User: The target is the chemotaxis protein CheW from Acetobacteraceae: MLFLLFHIGDDPYVLEAGCITEVLPLVRIKARPGPSGRIGVINHHGTPVPVIDLSELILGRPSRTQLSTRIALIRNEVAGGQPQWLGLVLEQATEALRLDPGRFASPGFTDGAASYLGPVLADQRGLIQWIHPAKLFSCAAGLAAMPEPVGSA
The starting minibinder is: DLEEEIELNRIEFLLFLSDIRGLPDEEKRDIILELGFDEEEAELIIEESAGFESGNYHRPIRDRIFSRLEELVRNGEVSAEEFRRVRRRIR

Modelled complex:
Amino acid sequence: MLFLLFHIGDDPYVLEAGCITEVLPLVRIKARPGPSGRIGVINHHGTPVPVIDLSELILGRPSRTQLSTRIALIRNEVAGGQPQWLGLVLEQATEALRLDPGRFASPGFTDGAASYLGPVLADQRGLIQWIHPAKLFSCAAGLAAMPEPVGSA
Amino acid sequence: DLEEEIELNRIEFLLFLSDIRGLPDEEKRDIILELGFDEEEAELIIEESAGFESGNYHRPIRDRIFSRLEELVRNGEVSAEEFRRVRRRIR
């Protein structure tokens, strides 16, 4: 199975290459105001596309602005509906890998706010963790749905 | 197998588009022609490489480019290794 390799901090992660429709350089991302400030926006097809920085999501700090930092546009086909797009800011996203999905094993912890974190595989690159793209769409929807703070009223 | 090789070349091509973004169009054209695309296809790929910056993205152009890429892979005229070699030269 083909994966895109990237990093969050010093740790390696992969996601399915088959869901990736574009790989962009790190372009300017407009921050969404309010409590959903973890969701950015880029222009795609003349349409705003939400963007999540995985380093920000997991480590609480933005991805480094290096040439190897890229935006992967992933697509989710929705039966009977319009396709959904999500941009992912990924550090060191320069390599595709062929890995056996059957060699990944559960890390033995429960789900929660980090349901997109999947099984792990011991590799020469370290302990690679599989991130599930479908769960990232659910995560993004949850962040976008957070209510704006009520003003002084 | 051949389907997996086509998928590998697709992801390598997407990474290639990201890598050439900062190059002058003449330099992009030379590299794209070296990979086995023709001149009309090279102009489409140059346009596609620039589209993300302007927010313009044309699915029919991308579909045409990927159809040609698949043909080149099936004919043995391009491989993922050649994309990786060219990408190392750019970086």
């Amino acid at each position: 199975m083909l994966f895109l390799l990237f990093h969050i901090g010093d740790d390696p992660y992969v996601l399915e290459a088959g869901c990736i429709t574009e790989v962009l350089p790190l372009v300017r991302i407009k921050a969404r105001p309010g409590p959903s400030g973890r969701i950015g926006v880029i222009n795609h097809h003349g349409t705003p596309v939400p963007v999540i920085d995985l380093s920000e999501l997991i480590l609480g700090r933005p991805s480094r602005t290096q040439l190897s930092t890229r935006i992967a546009l992933i697509r989710n086909e929705v039966a009977g509906g319009q396709p959904q797009w999500l941009g992912l800011v990924l550090e060191q996203a320069t390599e595709a890998l062929r890995l056996d999905p059957g060699r990944f094993a559960s890390p033995g912890f429960t789900d929660g706010a980090a349901s997109y974190l999947g099984p792990v595989l011991a590799d020469q690159r370290g302990l690679i963790q599989w991130i599930h793209p479908a769960k990232l769409f659910s995560c993004a929807a949850g962040l976008a749905a957070m209510p704006e703070p009520v003003g002084s009223a | 197998d051949l389907e997996e090789e086509i998928e590998l070349n697709r992801i390598e091509f997407l990474l290639f588009l990201s890598d050439i973004r900062g190059l002058p169009d003449e330099e992009k054209r030379d590299i794209i022609l070296e990979l086995g695309f023709d001149e009309e296809e090279a102009e489409l790929i140059i346009e596609e490489s620039a589209g993300f910056e302007s927010g313009n993205y044309h699915r029919p152009i991308r579909d045409r480019i990927f159809s040609r890429l698949e043909e080149l892979v099936r004919n043995g005229e391009v491989s993922a290794e050649e994309f990786r070699r060219v990408r190392r030269r750019i970086r």
How does it sit?

Reply: All structures and outcomes here are computed, with no experiment behind them. The binder's first helix lies across CheW's strands, with Leu8, Ile11, Leu14 and Leu15 against a patch that includes target Leu2, Leu4 and Val23. Binder Glu4 and Asp19 form salt bridges with target Arg98 and Arg70, while binder Arg10 and Arg87 hydrogen-bond to CheW's backbone. From the third helix, binder Phe52 covers target Leu24, Pro25 and Val27.

User: What happens with p.Leu14Ser/p.Tyr57His/p.Arg59Tyr?

Reply: This step ranks level with the start, which remains the working design. Binder Ser14 still touches target Val23. Loop residue 57 gives up target His45, but the binder's new Tyr59 settles against it, so losses and gains may cancel.

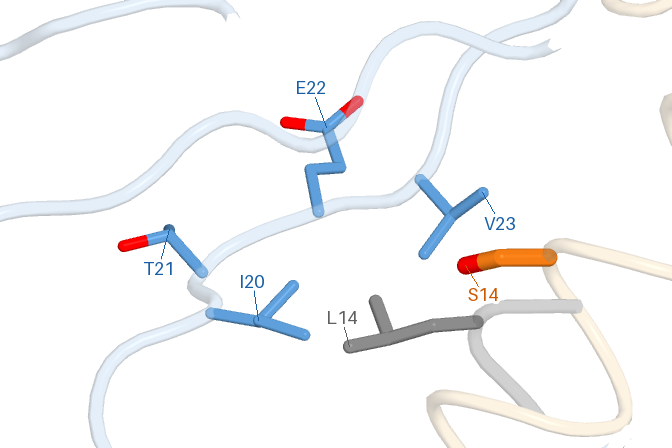
Binder p.Leu14Ser beside target Ile20 to Val23, with the old side chain gray, the new one orange and target residues blue. In every panel, a dashed line is a polar contact in that particular model; the text goes by what most predictions agree on, which may be fewer bonds.

User: And p.Phe52Tyr?

Reply: It is predicted to be tolerated, with no gain, and is not kept. The binder's ring stays on target Leu24 and trades Pro25 and Val27 for His44, apparently an even exchange.

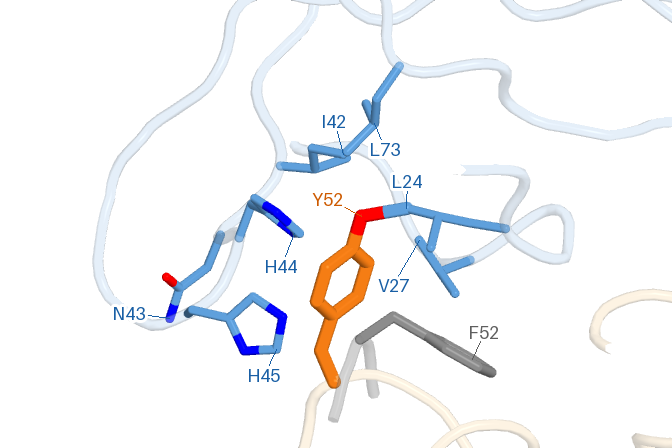
Binder p.Phe52Tyr with target Leu24, Val27 and His44.

User: What about p.Leu8Glu?

Reply: It comes out ahead in the prediction and enters the working design. Binder Leu8, in the first helix, touched only target Leu2. Glutamate keeps that contact and adds a salt bridge to target Arg98, which also pairs with binder Glu7 in place of Glu4. An acid probably suits this spot because its carbon stem can rest on leucine while its tip reaches arginine.

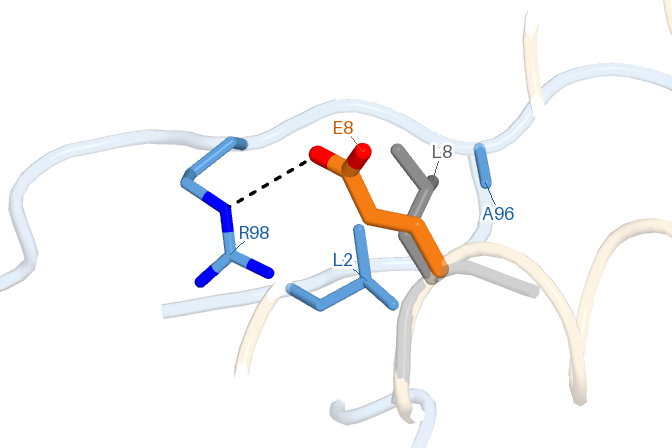
Binder p.Leu8Glu with target Leu2, Ala96 and Arg98.

User: How does p.Leu14Gln fare?

Reply: It ranks lower and is dropped. In the working design, binder Leu14 lies along target Ile20 through Val23. Glutamine touches only Glu22 and hydrogen-bonds to the Val23 backbone, which seems not to repay the lost packing. Serine's earlier tolerance came with other substitutions, in a design where this leucine touched only Val23.

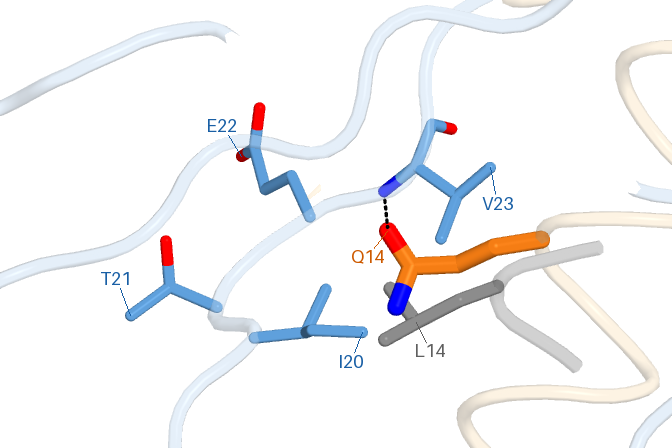
Binder p.Leu14Gln with target Ile20 to Val23.

User: What does p.Arg87Tyr do?

Reply: The prediction puts it far behind. Arg87, in the binder's fifth helix, hydrogen-bonds to the backbone of target Thr94. Tyrosine only grazes that residue, and the binder shifts position, suggesting that the long, flexible arginine helps hold it in place.

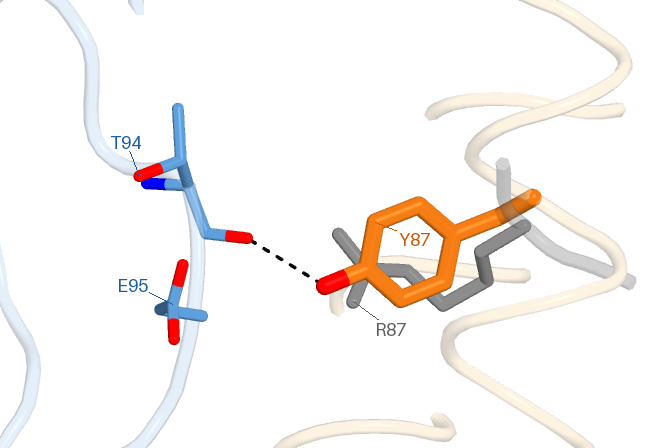
Binder p.Arg87Tyr with target Thr94 and Glu95.

User: And p.Ser18Glu?

Reply: The ranking is essentially unchanged, so serine stays. Binder Ser18 touches target Val23 and hydrogen-bonds to Arg70. Glutamate extends to target Leu24 and Pro25, but loses that bond and forms no salt bridge. Contacts with target Arg98 also thin out, perhaps offsetting the wider reach.

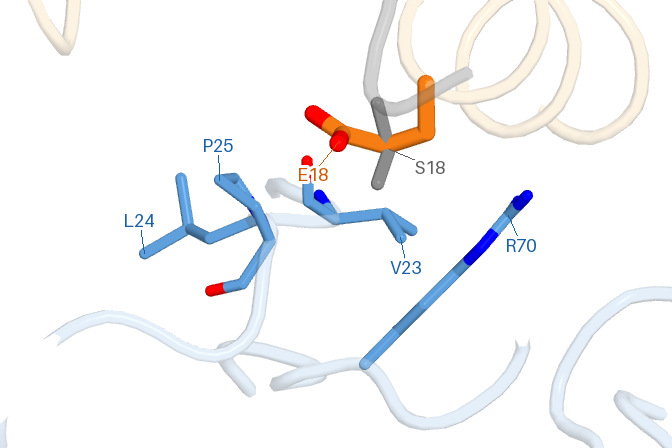
Binder p.Ser18Glu with target Val23, Leu24, Pro25 and Arg70.

User: What of p.Leu14Phe/p.Asp19Gln/p.Arg87His?

Reply: Together they rank far lower. Binder Phe14 loses target Ile20 and Thr21, binder Gln19 replaces the salt bridge to target Arg70 with a hydrogen bond, and binder His87 touches target Thr94 without bonding to its backbone. The binder also moves, and no single substitution can be blamed.

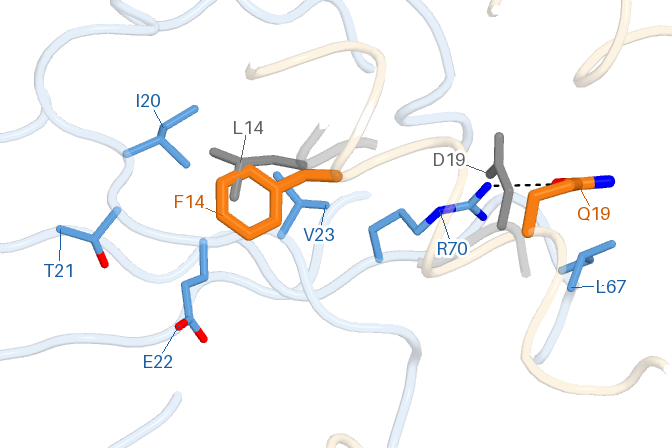
Binder p.Leu14Phe/p.Asp19Gln with target Glu22, Val23, Leu67 and Arg70.

User: How about p.Glu8Arg/p.Leu14Glu/p.Asp19Leu?

Reply: This is predicted to be severely damaging, and no reliable placement emerges. The binder loses the acids paired with target Arg98 and Arg70, and would bring like charges toward target Arg98 and Glu22. Any of these could contribute.

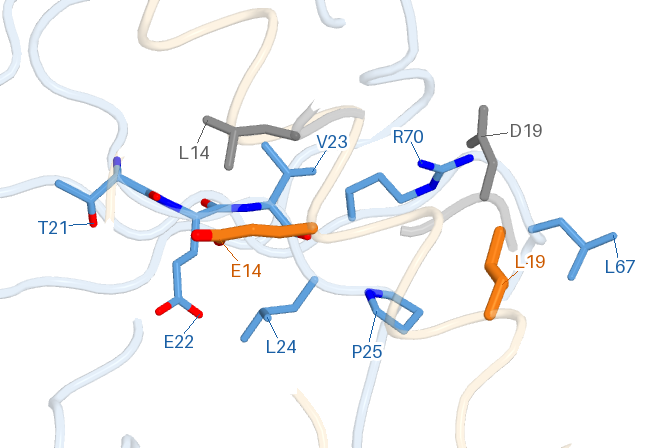
Binder p.Leu14Glu/p.Asp19Leu, overlaid on the working design's pose, with target Glu22, Val23 and Arg70.

User: What happens with p.Arg62His?

Reply: It comes out even and is not adopted. Arg62, in the binder's fourth helix, touches target Glu22 and hydrogen-bonds to the Thr21 backbone, whereas histidine makes no lasting contact. Binder Tyr57 picks up a hydrogen bond to target Glu22, which may compensate.

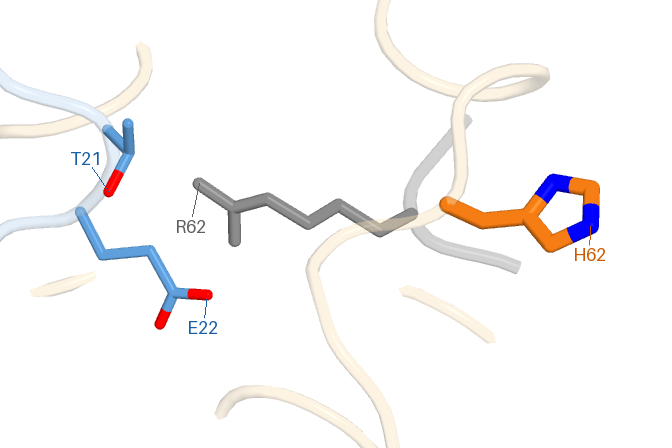
Binder p.Arg62His with target Thr21 and Glu22.

User: And p.Glu4Asp/p.Phe52Leu/p.Arg59Leu?

Reply: The combination ranks higher, and all three join the working design. Binder Asp4 stays against target Arg98. Binder residue 52 swaps a broad contact, including target Leu24 and His44, for Pro25 alone, while binder Leu59 brushes target His45. Binder Tyr57 gains contact with target Glu22 and a hydrogen bond to His44. The smaller leucine may make room for that tyrosine, but the credit cannot be divided.

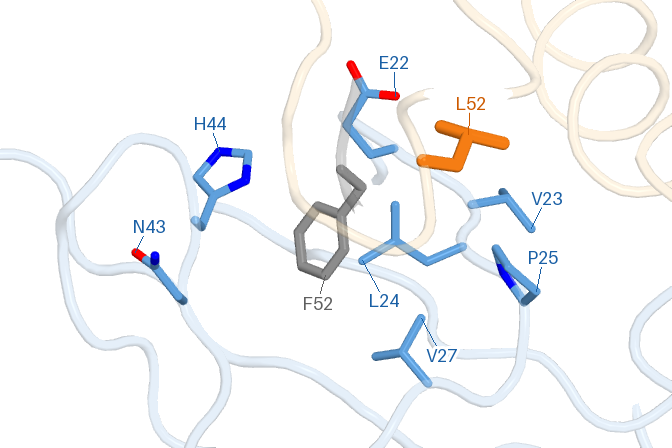
Binder p.Phe52Leu with target Leu24, Pro25, Val27 and His44.

User: What does p.Arg10Thr do?

Reply: It falls far behind in the prediction. Binder Arg10 reaches from the first helix to hydrogen-bond with the backbone of target Ile20, and threonine, probably too short, loses touch with CheW. Binder Arg91 also loses its bonds to target Thr94, so the effect appears to spread.

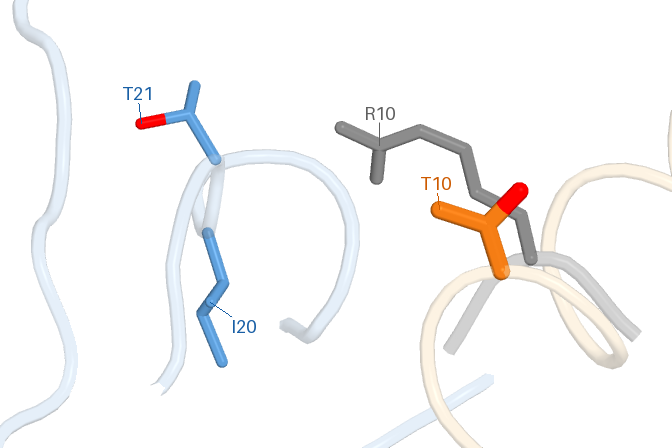
Binder p.Arg10Thr with target Ile20 and Thr21.

User: What about p.Leu15Lys/p.Arg21Asn/p.Arg62Pro?

Reply: These rank far lower, with no dependable model of the complex. Binder Leu15 sat against target Leu4, Val23 and Thr94, a largely nonpolar site where lysine's charge would be costly. Binder Arg21 touched target Pro25, and binder Arg62 paired with target Glu22. Proline could also disrupt the fourth helix, so the cause is uncertain.

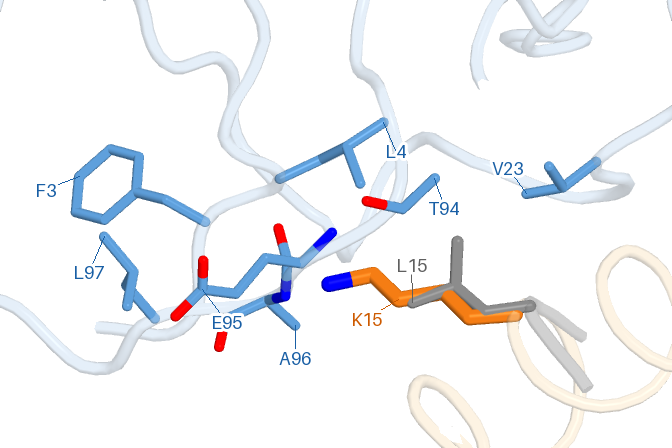
Binder p.Leu15Lys, overlaid on the working design's pose, with target Leu4, Val23 and Thr94.

User: And p.Ser18Val?

Reply: It is predicted to be advantageous and is carried forward. Binder Ser18 by now touches only target Arg70, and valine adds Val23 and Leu24. Since glutamate also reached those residues without benefit, the gain probably comes from covering them with a compact nonpolar group.

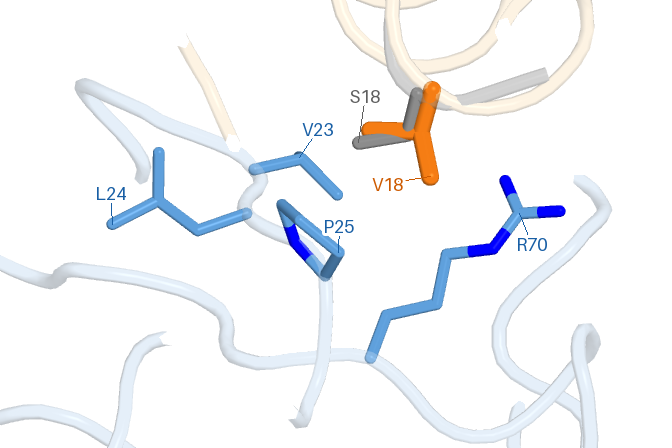
Binder p.Ser18Val with target Val23, Leu24 and Arg70.

User: How does p.Leu14Val fare?

Reply: It ranks far lower. Binder Val14 keeps target Val23 but loses Glu22, and neighboring binder Leu15 comes off target Thr94. Nonpolar character alone seems insufficient in this design, although such small contact changes do not fully explain so large a drop.

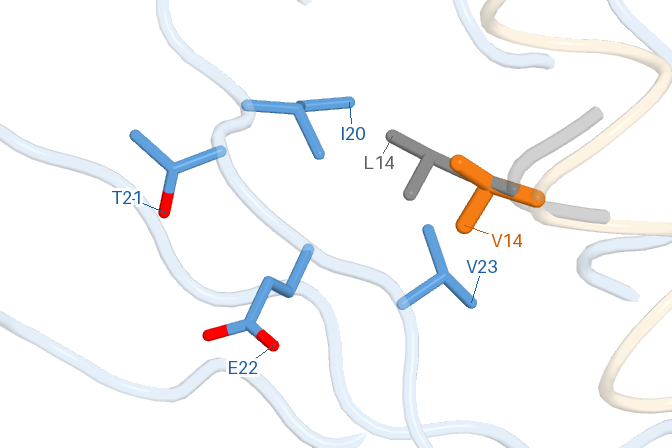
Binder p.Leu14Val with target Glu22 and Val23.

User: What of p.Val78Thr?

Reply: The prediction is about the same, and valine stays. Neither side chain at this binder loop position makes sustained contact with CheW, which probably explains the indifference.

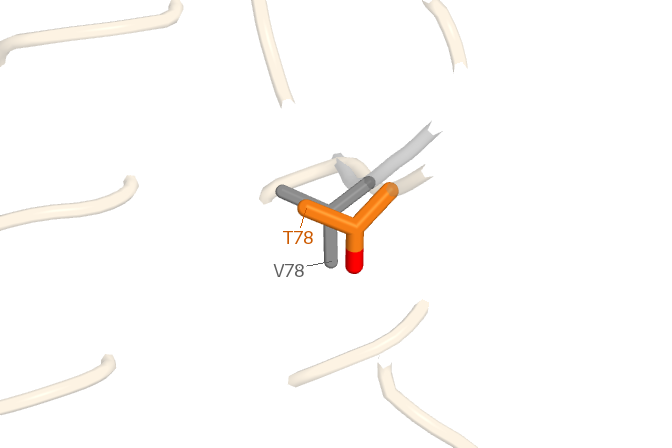
Binder p.Val78Thr, with no target residue near enough to show.

User: And p.Ile11Leu/p.Arg21Tyr/p.Ala50Ser?

Reply: The set is predicted to be heavily damaging, leaving no credible binding position. Binder Ile11 rested on target Leu2 and Ala17, binder Arg21 on target Pro25, and binder Ala50 had no stable contact. Altered shape at either contact could matter, but this step cannot separate the causes.

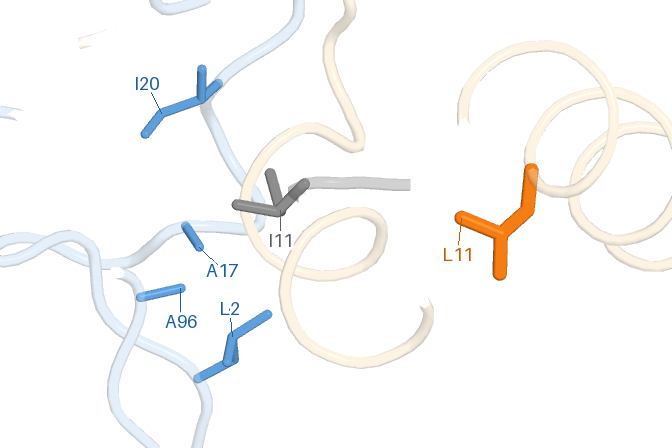
Binder p.Ile11Leu, overlaid on the working design's pose, with target Leu2, Ala17 and Ala96.

User: What happens with p.Glu12Gln?

Reply: It ranks neither higher nor lower and is left out. Binder residue 12 only skims target Ala96 either way, so its charge seems to matter little.

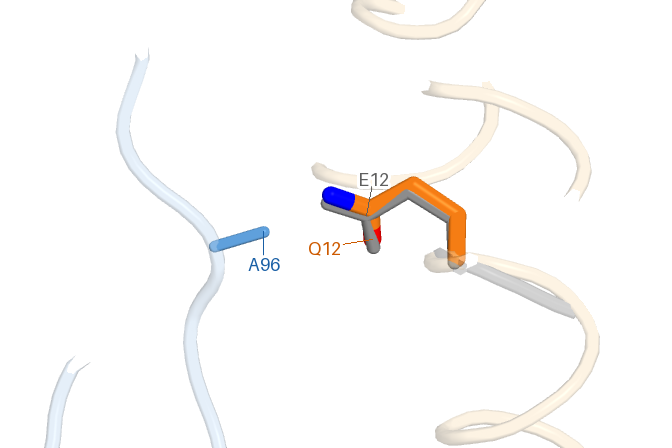
Binder p.Glu12Gln with target Ala96.

User: How about p.His58Ser/p.Glu82Lys/p.Ile90Val?

Reply: They are predicted to be tolerated without benefit, so the working design stands. None of these binder positions had regular contact with CheW, and afterward only the loop's Ser58 lightly touches target His45.

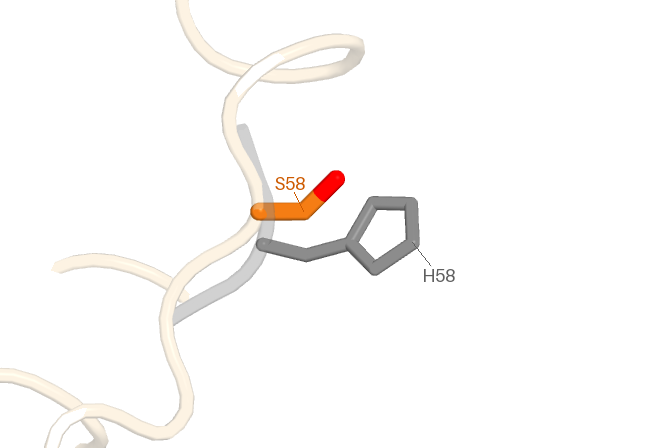
Binder p.His58Ser, with no target residue near enough to show.

User: Which design is best overall?

Reply: The one carrying p.Glu4Asp/p.Leu8Glu/p.Ser18Val/p.Phe52Leu/p.Arg59Leu ranks far higher than the start, with a confidently predicted interface.
Its sequence is: DLEDEIEENRIEFLLFLVDIRGLPDEEKRDIILELGFDEEEAELIIEESAGLESGNYHLPIRDRIFSRLEELVRNGEVSAEEFRRVRRRIR

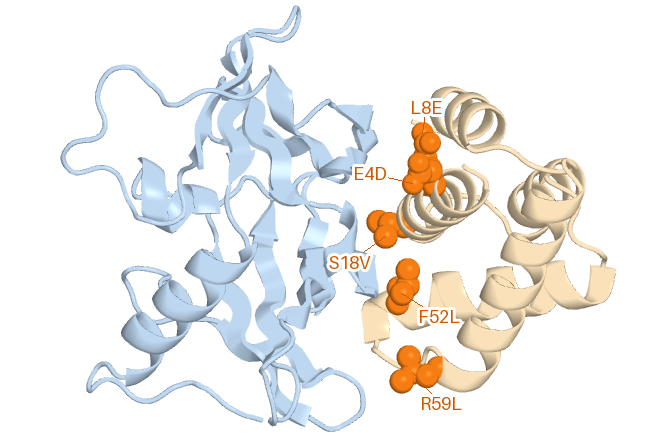
The whole final complex, with CheW pale blue, the binder pale orange and side chains that differ from the start as orange spheres.

User: So what does CheW want from a binder?

Reply: The predictions favor a helix with a nonpolar face over target Leu2, Leu4, Val23 and Leu24, using binder Ile11, Leu14, Leu15 and Val18. Single substitutions support leucine at 14 and valine at 18, while the evidence for 11 and 15 comes from contacts and combined changes.

At the edges, they favor binder Glu8 against target Arg98 and, less certainly, binder Asp19 against target Arg70. Long hydrogen-bond donors, binder Arg10 and Arg87, suit the backbone of target Ile20 and Thr94. Binder Leu52 by target Pro25 and binder Tyr57 by target His44 form a further patch, supported only as part of a combination.

The predictions argue against shortening binder Arg10, putting a ring at 87, or replacing Leu14 with glutamine or valine. Charge in the nonpolar face and a positive residue facing target Arg98 also look risky, though both appear only alongside other substitutions. Peripheral binder positions such as 12, 58, 78, 82 and 90 accept the changes tried but offer no predicted gain.